Mutating a minibinder against bacterial peptide deformylase

Target, bacterial peptide deformylase: MAIKEIVTHPSAYLRKKSAPVKKRYLGVQECQDFIDDMIDTMIKHDGIGLAAPQVAKNLNIIVALDGKNPLVFINPKLYRFSWGKVEVEEGCLSIPGVWGKVNRHRAVSVVALDRKGKRIRMRAKGMLAVILQHEVDHINGVLFIDKAKNIQEPLKM

Starting minibinder: GEEEELKRIKRFMKRNGELMKDVYEDLKERRGVKDDDEELLEELMEELRDQARRYMNSYYYPQ

Computed backbone of the complex, before any changes:
Amino acid sequence: MAIKEIVTHPSAYLRKKSAPVKKRYLGVQECQDFIDDMIDTMIKHDGIGLAAPQVAKNLNIIVALDGKNPLVFINPKLYRFSWGKVEVEEGCLSIPGVWGKVNRHRAVSVVALDRKGKRIRMRAKGMLAVILQHEVDHINGVLFIDKAKNIQEPLKM
Amino acid sequence: GEEEELKRIKRFMKRNGELMKDVYEDLKERRGVKDDDEELLEELMEELRDQARRYMNSYYYPQ
Repeated sequence: MAIKEIVTHPSAYLRKKSAPVKKRYLGVQECQDFIDDMIDTMIKHDGIGLAAPQVAKNLNIIVALDGKNPLVFINPKLYRFSWGKVEVEEGCLSIPGVWGKVNRHRAVSVVALDRKGKRIRMRAKGMLAVILQHEVDHINGVLFIDKAKNIQEPLKM
Repeated sequence: GEEEELKRIKRFMKRNGELMKDVYEDLKERRGVKDDDEELLEELMEELRDQARRYMNSYYYPQ
């Protein structure tokens, strides 16, 4: 178990498109340890979501809390985006002191593998829908500042 | 302190009221909580505040 350092913009890790994880790699202990490290890192920050690029690994892995339950999505792909959107304030641990307003779909569907390589398919609404969109952007090298309006930057934190 | 943190959370929730409504309705539906069950509705509000706090820690920087 290790708490990972969060990389910050303009780190190349944040802009590089992450690579798919091969199902065989999920059986490798180093991969499972890294997944645990991501969960532990998210929990240490008292957070609700984290993507592998934020901890210097360009892999298609994201973690999110659904309540108190940490979920792992391997190679997540979003589809069935709702017509309805919600405007939310977003920032990012990787871009400290910056936030803006982003329009997110109120609901999305996701297909992915869990950490054991089992296929998962679910419809996400509410908080999880926003988390999935934010974190999947990360694995595609997209930051919230690419989509945000009214970007605010206090002098510093 | 703890009181200032709660104040920040409530301000965030107010500014992001449409998201908070979506989260609340989703939680209520998933748990089958009815509108006349005040105790369970209070528990949902505590969960909503917890999710808002965690969201702020991951995706929001203090103003």

All structures and binding outcomes here are computer predictions, not measurements.

1. Problem: After Q51F, Y59T and Y61W, how well does the binder bind? Solution: It is predicted to bind far less well than the starting design, our reference. Originally, binder Gln51 rests on target Met127, binder Tyr61 on target Pro96 and Gly97, and binder Tyr59 sits among target Ile48, Ile131 and His134, hydrogen-bonding to Glu135. The mutant has no reliable pose, and no one mutation can be blamed.

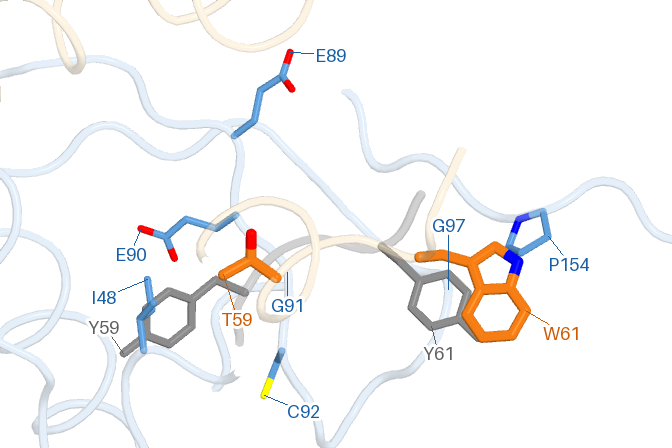
Y59T and Y61W near target Ile48, Gly91 and Gly97, with old side chains gray, new ones orange and target residues blue. Throughout, dashed lines are the polar contacts of just the one model drawn; the discussion ignores those that don't recur across predictions.

2. Problem: What verdict would you give F12Y? Solution: Very unfavourable; predicted binding drops steeply. Phe12, in binder helix 1, only grazes target Glu89, yet adding a hydroxyl leaves the binder's placement uncertain. The contacts do not explain this.

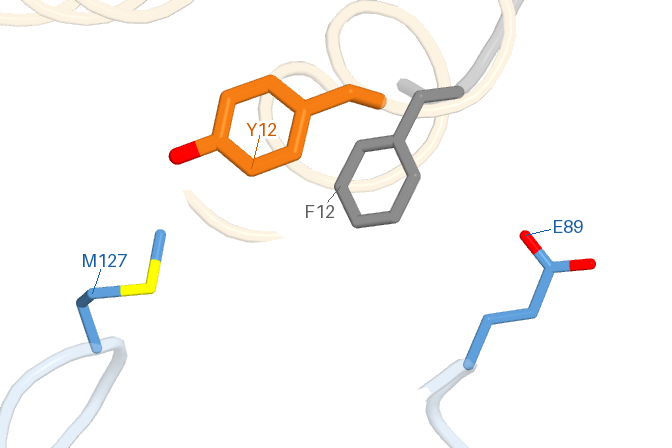
F12Y, overlaid on the reference pose, near target Glu89 and Met127.

3. Problem: Could R53Y, N57F and Y60S cost the binder some grip? Solution: Yes, the modelled grip loosens. In binder helix 3, Arg53's salt bridge and Asn57's hydrogen bonds to target Asp46 disappear, as does neighbouring Arg54's bridge. Binder Ser60 also loses tyrosine's contacts with target Glu89 and Trp99. Any of these losses may contribute.

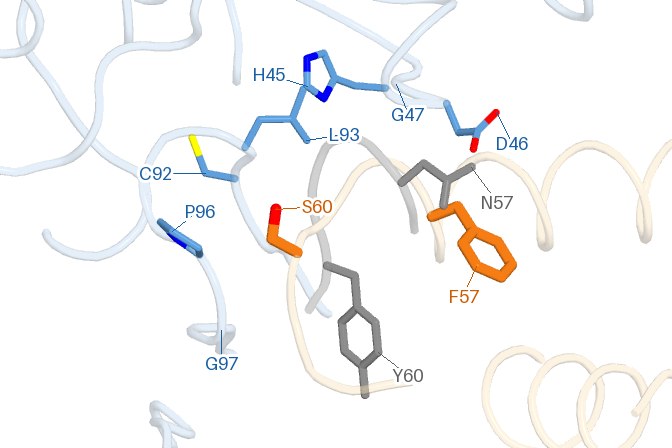
N57F and Y60S near target Asp46, Leu93 and Pro96.

4. Problem: True or false: Y59M would favour binding. Solution: False; predicted binding is about unchanged. At the end of binder helix 3, methionine lies against target Glu90 and Gly91, giving up tyrosine's contacts, while binder Tyr55 and Ser58 pick up target Ile48. The hydrogen bond to target Glu135 appears dispensable. The reference keeps Tyr59.

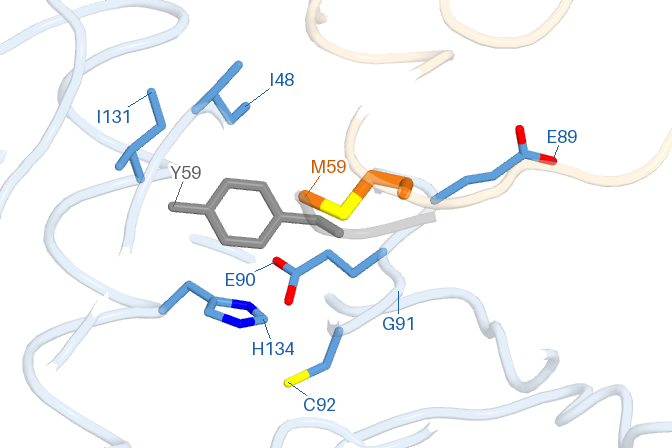
Y59M near target Ile48, Glu90, Gly91 and His134.

5. Problem: Is R30H a gain-of-affinity mutation? Solution: No, it greatly reduces predicted affinity. Arg30, in binder helix 2, forms a salt bridge with target Asp66. Histidine, shorter and mostly uncharged, probably cannot sustain it, and no dependable complex emerges.

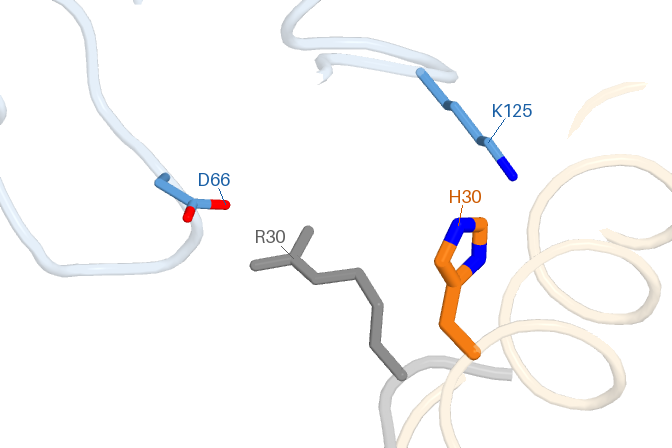
R30H, overlaid on the reference pose, near target Asp66 and Lys125.

6. Problem: Do E29A, N57D and Y61F together strengthen, weaken or preserve binding? Solution: They weaken it severely, by this prediction. Binder Ala29 loses a faint touch on target Lys125, and binder Phe61 shifts to target His45 and Leu93. Binder Asp57 loses the hydrogen bonds to target Asp46, and binder Arg53 and Arg54 lose their bridges to it. Repulsion between the aspartates is plausible, but this round does not isolate it.

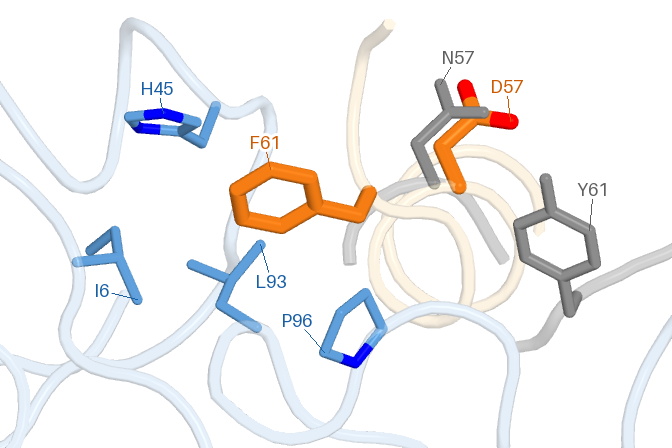
Y61F and N57D near target His45 and Leu93, with the old binder overlaid on the new pose.

7. Problem: How well does the binder bind after M20K? Solution: Much less well, the model predicts. Met20, in binder helix 2, just brushes target Met127, and the mutant finds no settled position. Lysine may bring charge into a hydrophobic spot, though so light a contact explains little.

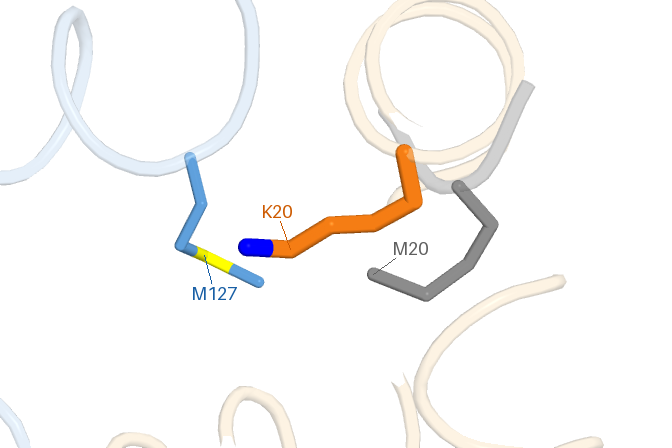
M20K, overlaid on the reference pose, near target Met127.

8. Problem: How would you judge E18D, E47Y and Y61M? Solution: Neutral; computed binding is roughly flat, and none is kept. The shorter binder Asp18 loses the salt bridge to target Arg106, binder Tyr47 settles against target Gly67, and binder Met61 keeps target Gly97 but releases Pro96. These effects may be small or may cancel.

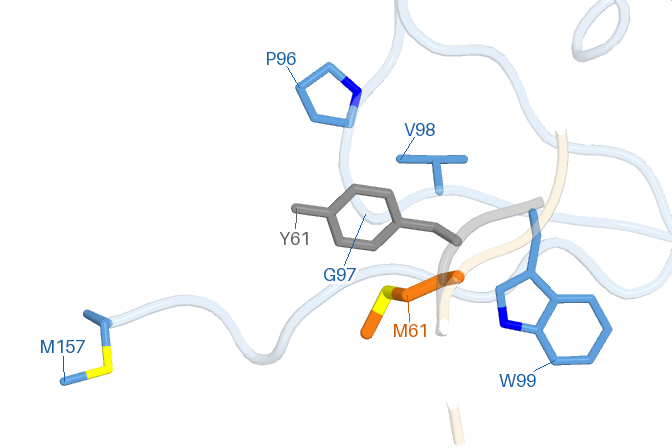
Y61M near target Pro96, Gly97 and Trp99.

9. Problem: Could E18F loosen the binder's grip? Solution: Yes, the predicted grip loosens greatly. A ring replaces the helix 2 acid that pairs with target Arg106, and the binder's pose becomes unreliable. Since round 8 tolerates losing that bridge, phenylalanine's bulk or the missing negative charge may matter more.

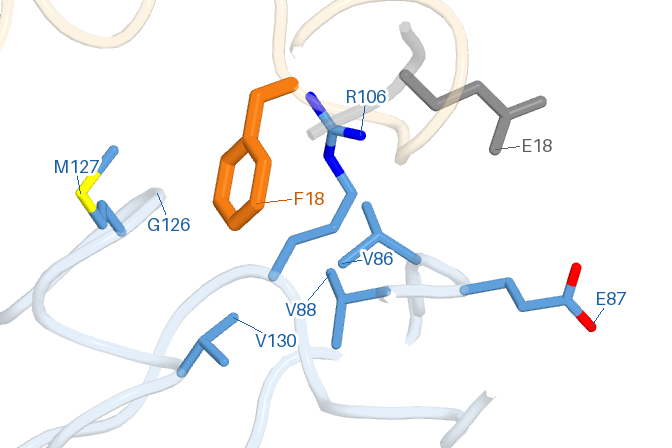
E18F near target Val86, Val88 and Arg106.

10. Problem: True or false: relative to the reference, D26T would favour binding. Solution: False; it is predicted to disfavour binding strongly. Asp26, in binder helix 2, lies against target Lys125, whereas the mutant cannot be placed with confidence. Threonine may both remove a charge attraction and suit the helix poorly with its branched side chain.

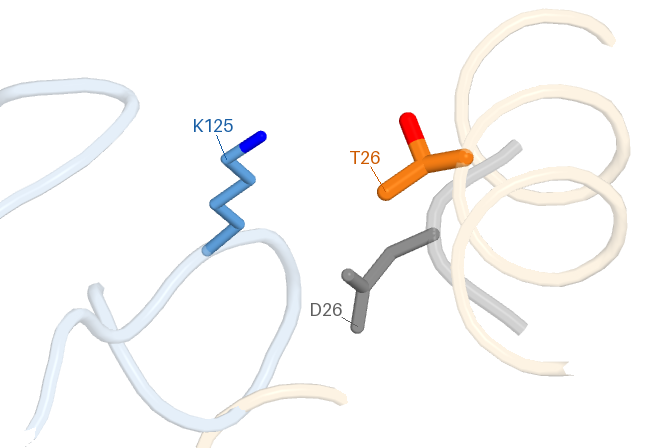
D26T, overlaid on the reference pose, near target Lys125.

11. Problem: Does Y55L gain affinity? Solution: No, expected affinity is about the same, and Tyr55 stays. In binder helix 3, leucine loses tyrosine's hydrogen bond to the target's Glu89 backbone, but keeps target Met127 and adds Ile48 and Ile131. Hydrophobic packing seems to make up the difference.

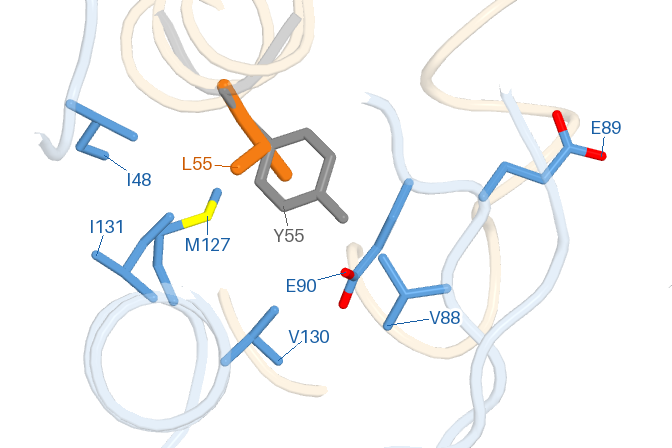
Y55L near target Ile48, Glu89, Met127 and Ile131.

12. Problem: What is your estimate for Y59H: stronger, weaker or unchanged binding? Solution: Weaker, as computed. Binder His59 hydrogen-bonds to the target's Glu89 backbone and meets Glu90, leaving Ile48, Ile131, His134 and Glu135. Methionine leaves these too without penalty, so histidine's polar, rigid ring may simply fit less well.

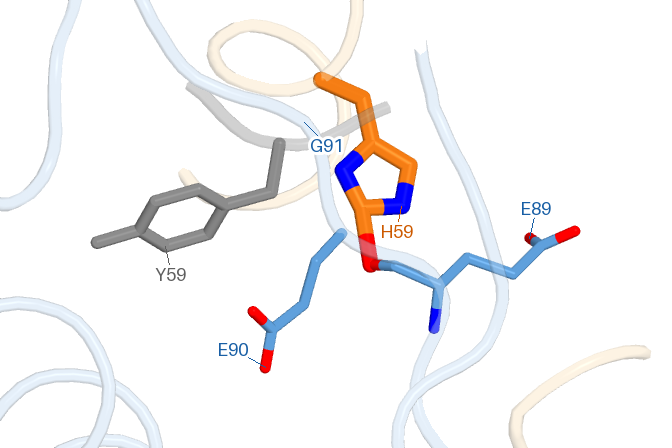
Y59H near target Glu89, Glu90 and Gly91, with the old binder overlaid on the new pose.

13. Problem: After E18Y, D50M and Q51E, how does the binder fare? Solution: Predicted binding is far poorer, with no trustworthy pose. In the reference, binder Glu18 pairs with target Arg106, binder Asp50 skims target Lys68, and binder Gln51 meets target Met127. The ring at position 18 recalls round 9, but all three mutations could contribute.

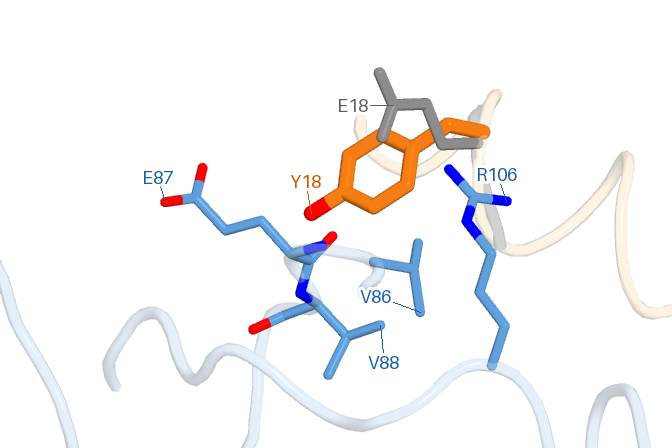
E18Y, overlaid on the reference pose, near target Val86 and Arg106.

14. Problem: What verdict would you give L19F? Solution: Favourable; predicted binding goes up. Leu19, in binder helix 2, rests only on target Val88, while phenylalanine also reaches Met127 and Val130. The larger ring probably fills this hydrophobic patch better, outweighing contacts lost elsewhere. This design becomes the reference.

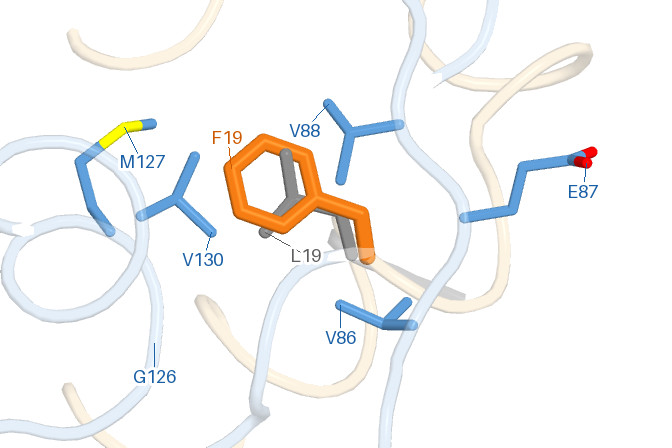
L19F near target Val88, Met127 and Val130.

15. Problem: Could Y59M, Y60G and Y61I cost the binder some grip? Solution: No, the modelled grip tightens, and all three join the reference. Binder Met59 nestles against target Glu90, Gly91 and His134, with a backbone hydrogen bond to Cys92. In the binder's tail, Gly60 gives up target Glu89 and Trp99, but binder Ile61 moves onto target Glu89 and Glu90, and binder Pro62 onto target Trp99. Glycine's flexibility may permit this rearrangement, though no mutation earns the credit alone.

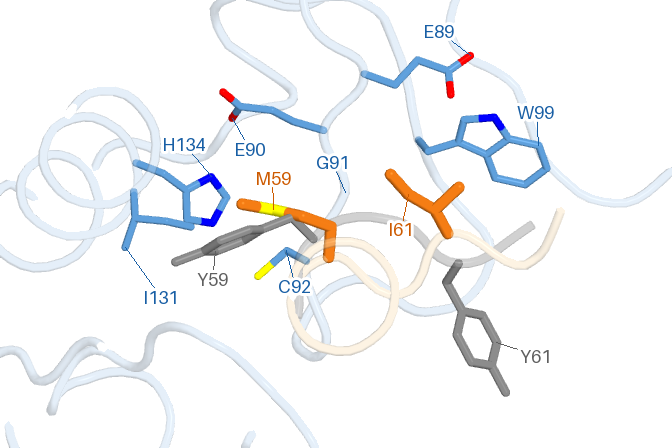
Y59M and Y61I near target Glu89, Glu90, Cys92 and His134.

16. Problem: True or false: F12L, D22N and S58E would favour binding. Solution: False; predicted binding falls sharply, and the pose is uncertain. Binder Phe12 only grazes the target, but binder Asp22 bridges to target Arg106, and binder Ser58 hydrogen-bonds to the backbone of target Ile48 and Gly49. Neutralising the aspartate or crowding the serine's site could each hurt; this round cannot separate the three mutations.

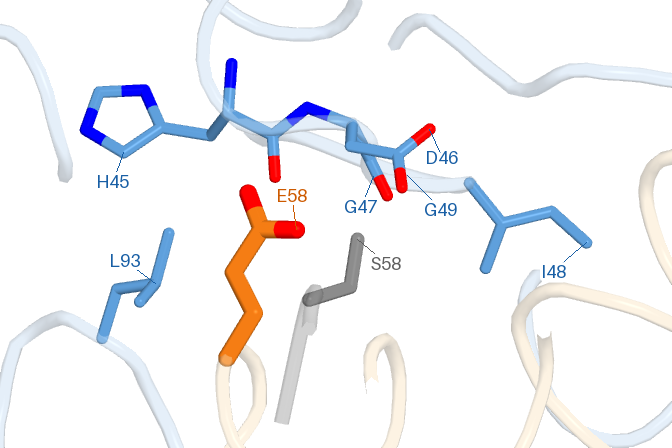
S58E, overlaid on the reference pose, near target Gly47, Ile48 and Gly49.

17. Problem: Is D26P a gain-of-affinity mutation? Solution: No, computed affinity is much lower, with no convincing complex. Like threonine, proline removes the binder's negative charge beside target Lys125. Lacking a backbone amide hydrogen, it probably also disrupts binder helix 2.

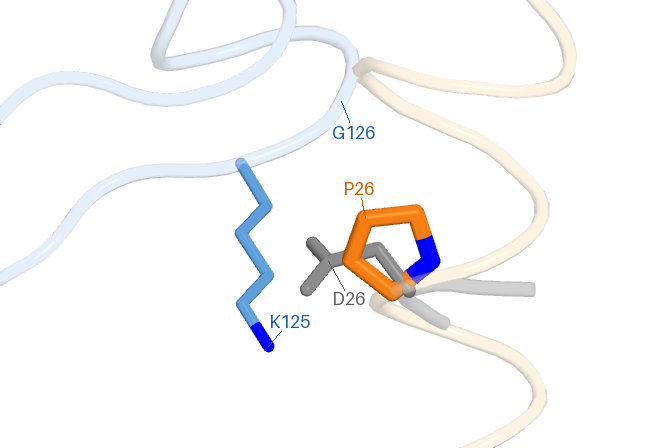
D26P, overlaid on the reference pose, near target Lys125 and Gly126.

18. Problem: Would you expect F19W to strengthen, weaken or preserve binding? Solution: It roughly preserves it, by this prediction. Binder Trp19 keeps target Val88, Met127 and Val130, adding Val86 and a hydrogen bond to the Gly126 backbone. Phenylalanine may already fill the patch adequately, and the reference retains it.

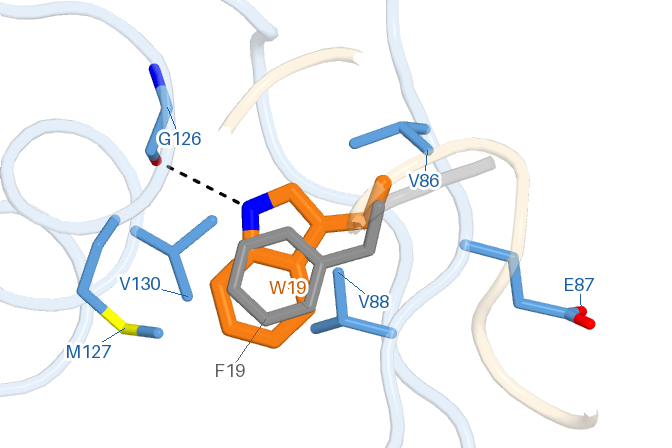
F19W near target Val86, Val88, Gly126 and Met127.

19. Problem: After E29A, how well does the binder bind? Solution: About as well as before, the model predicts. Glu29, in binder helix 2, now forms a salt bridge with target Lys125, while alanine makes no lasting contact. The bridge seems to add little, perhaps because binder Asp26 also meets that lysine. Glu29 stays.

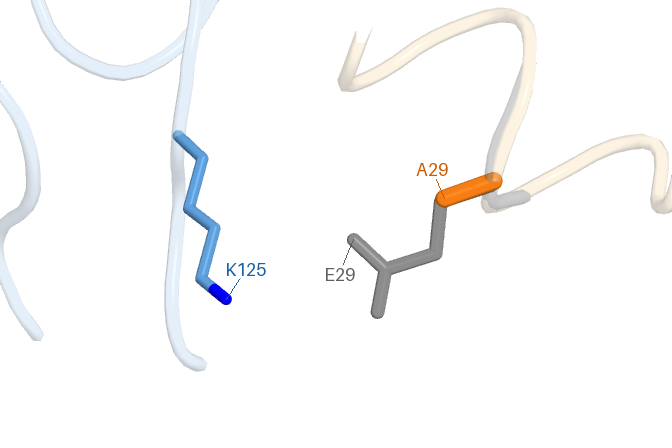
E29A near target Lys125.

The best design is the reference from round 15, carrying L19F, Y59M, Y60G and Y61I. It has a confidently modelled interface and is predicted to bind far better than the start.

Final sequence: GEEEELKRIKRFMKRNGEFMKDVYEDLKERRGVKDDDEELLEELMEELRDQARRYMNSMGIPQ

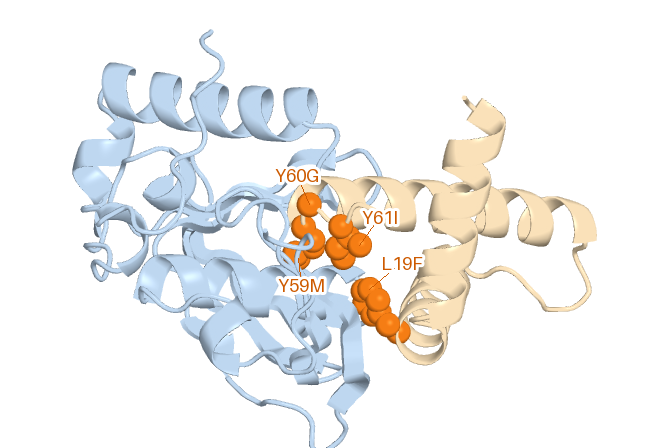
The final complex, with the target pale blue, the binder pale orange and side chains that differ from the start as orange spheres.

What does this target want? The predictions favour an aromatic side chain at binder position 19, against target Val88, Met127 and Val130, and a sizeable hydrophobic one, tyrosine or leucine, at binder position 55. Along the target's Glu89 to Cys92 stretch, they favour binder Met59, Gly60 and Ile61 as a set; methionine alone is neutral in the starting design.

Around this core, they favour keeping binder Asp26 beside target Lys125 and binder Arg30 beside target Asp66. Combined mutations suggest, less firmly, keeping binder Asp22 at target Arg106, the basic Arg53 and polar Asn57 of the binder at target Asp46, and the small binder Ser58 against the target backbone.

In the binder, the predictions argue against an aromatic ring at 18, lysine at 20, tyrosine at 12, threonine or proline at 26, and histidine at 30 or 59. Binder Phe12 and Met20 hardly meet the target, so a faint contact does not mean a position is free to change.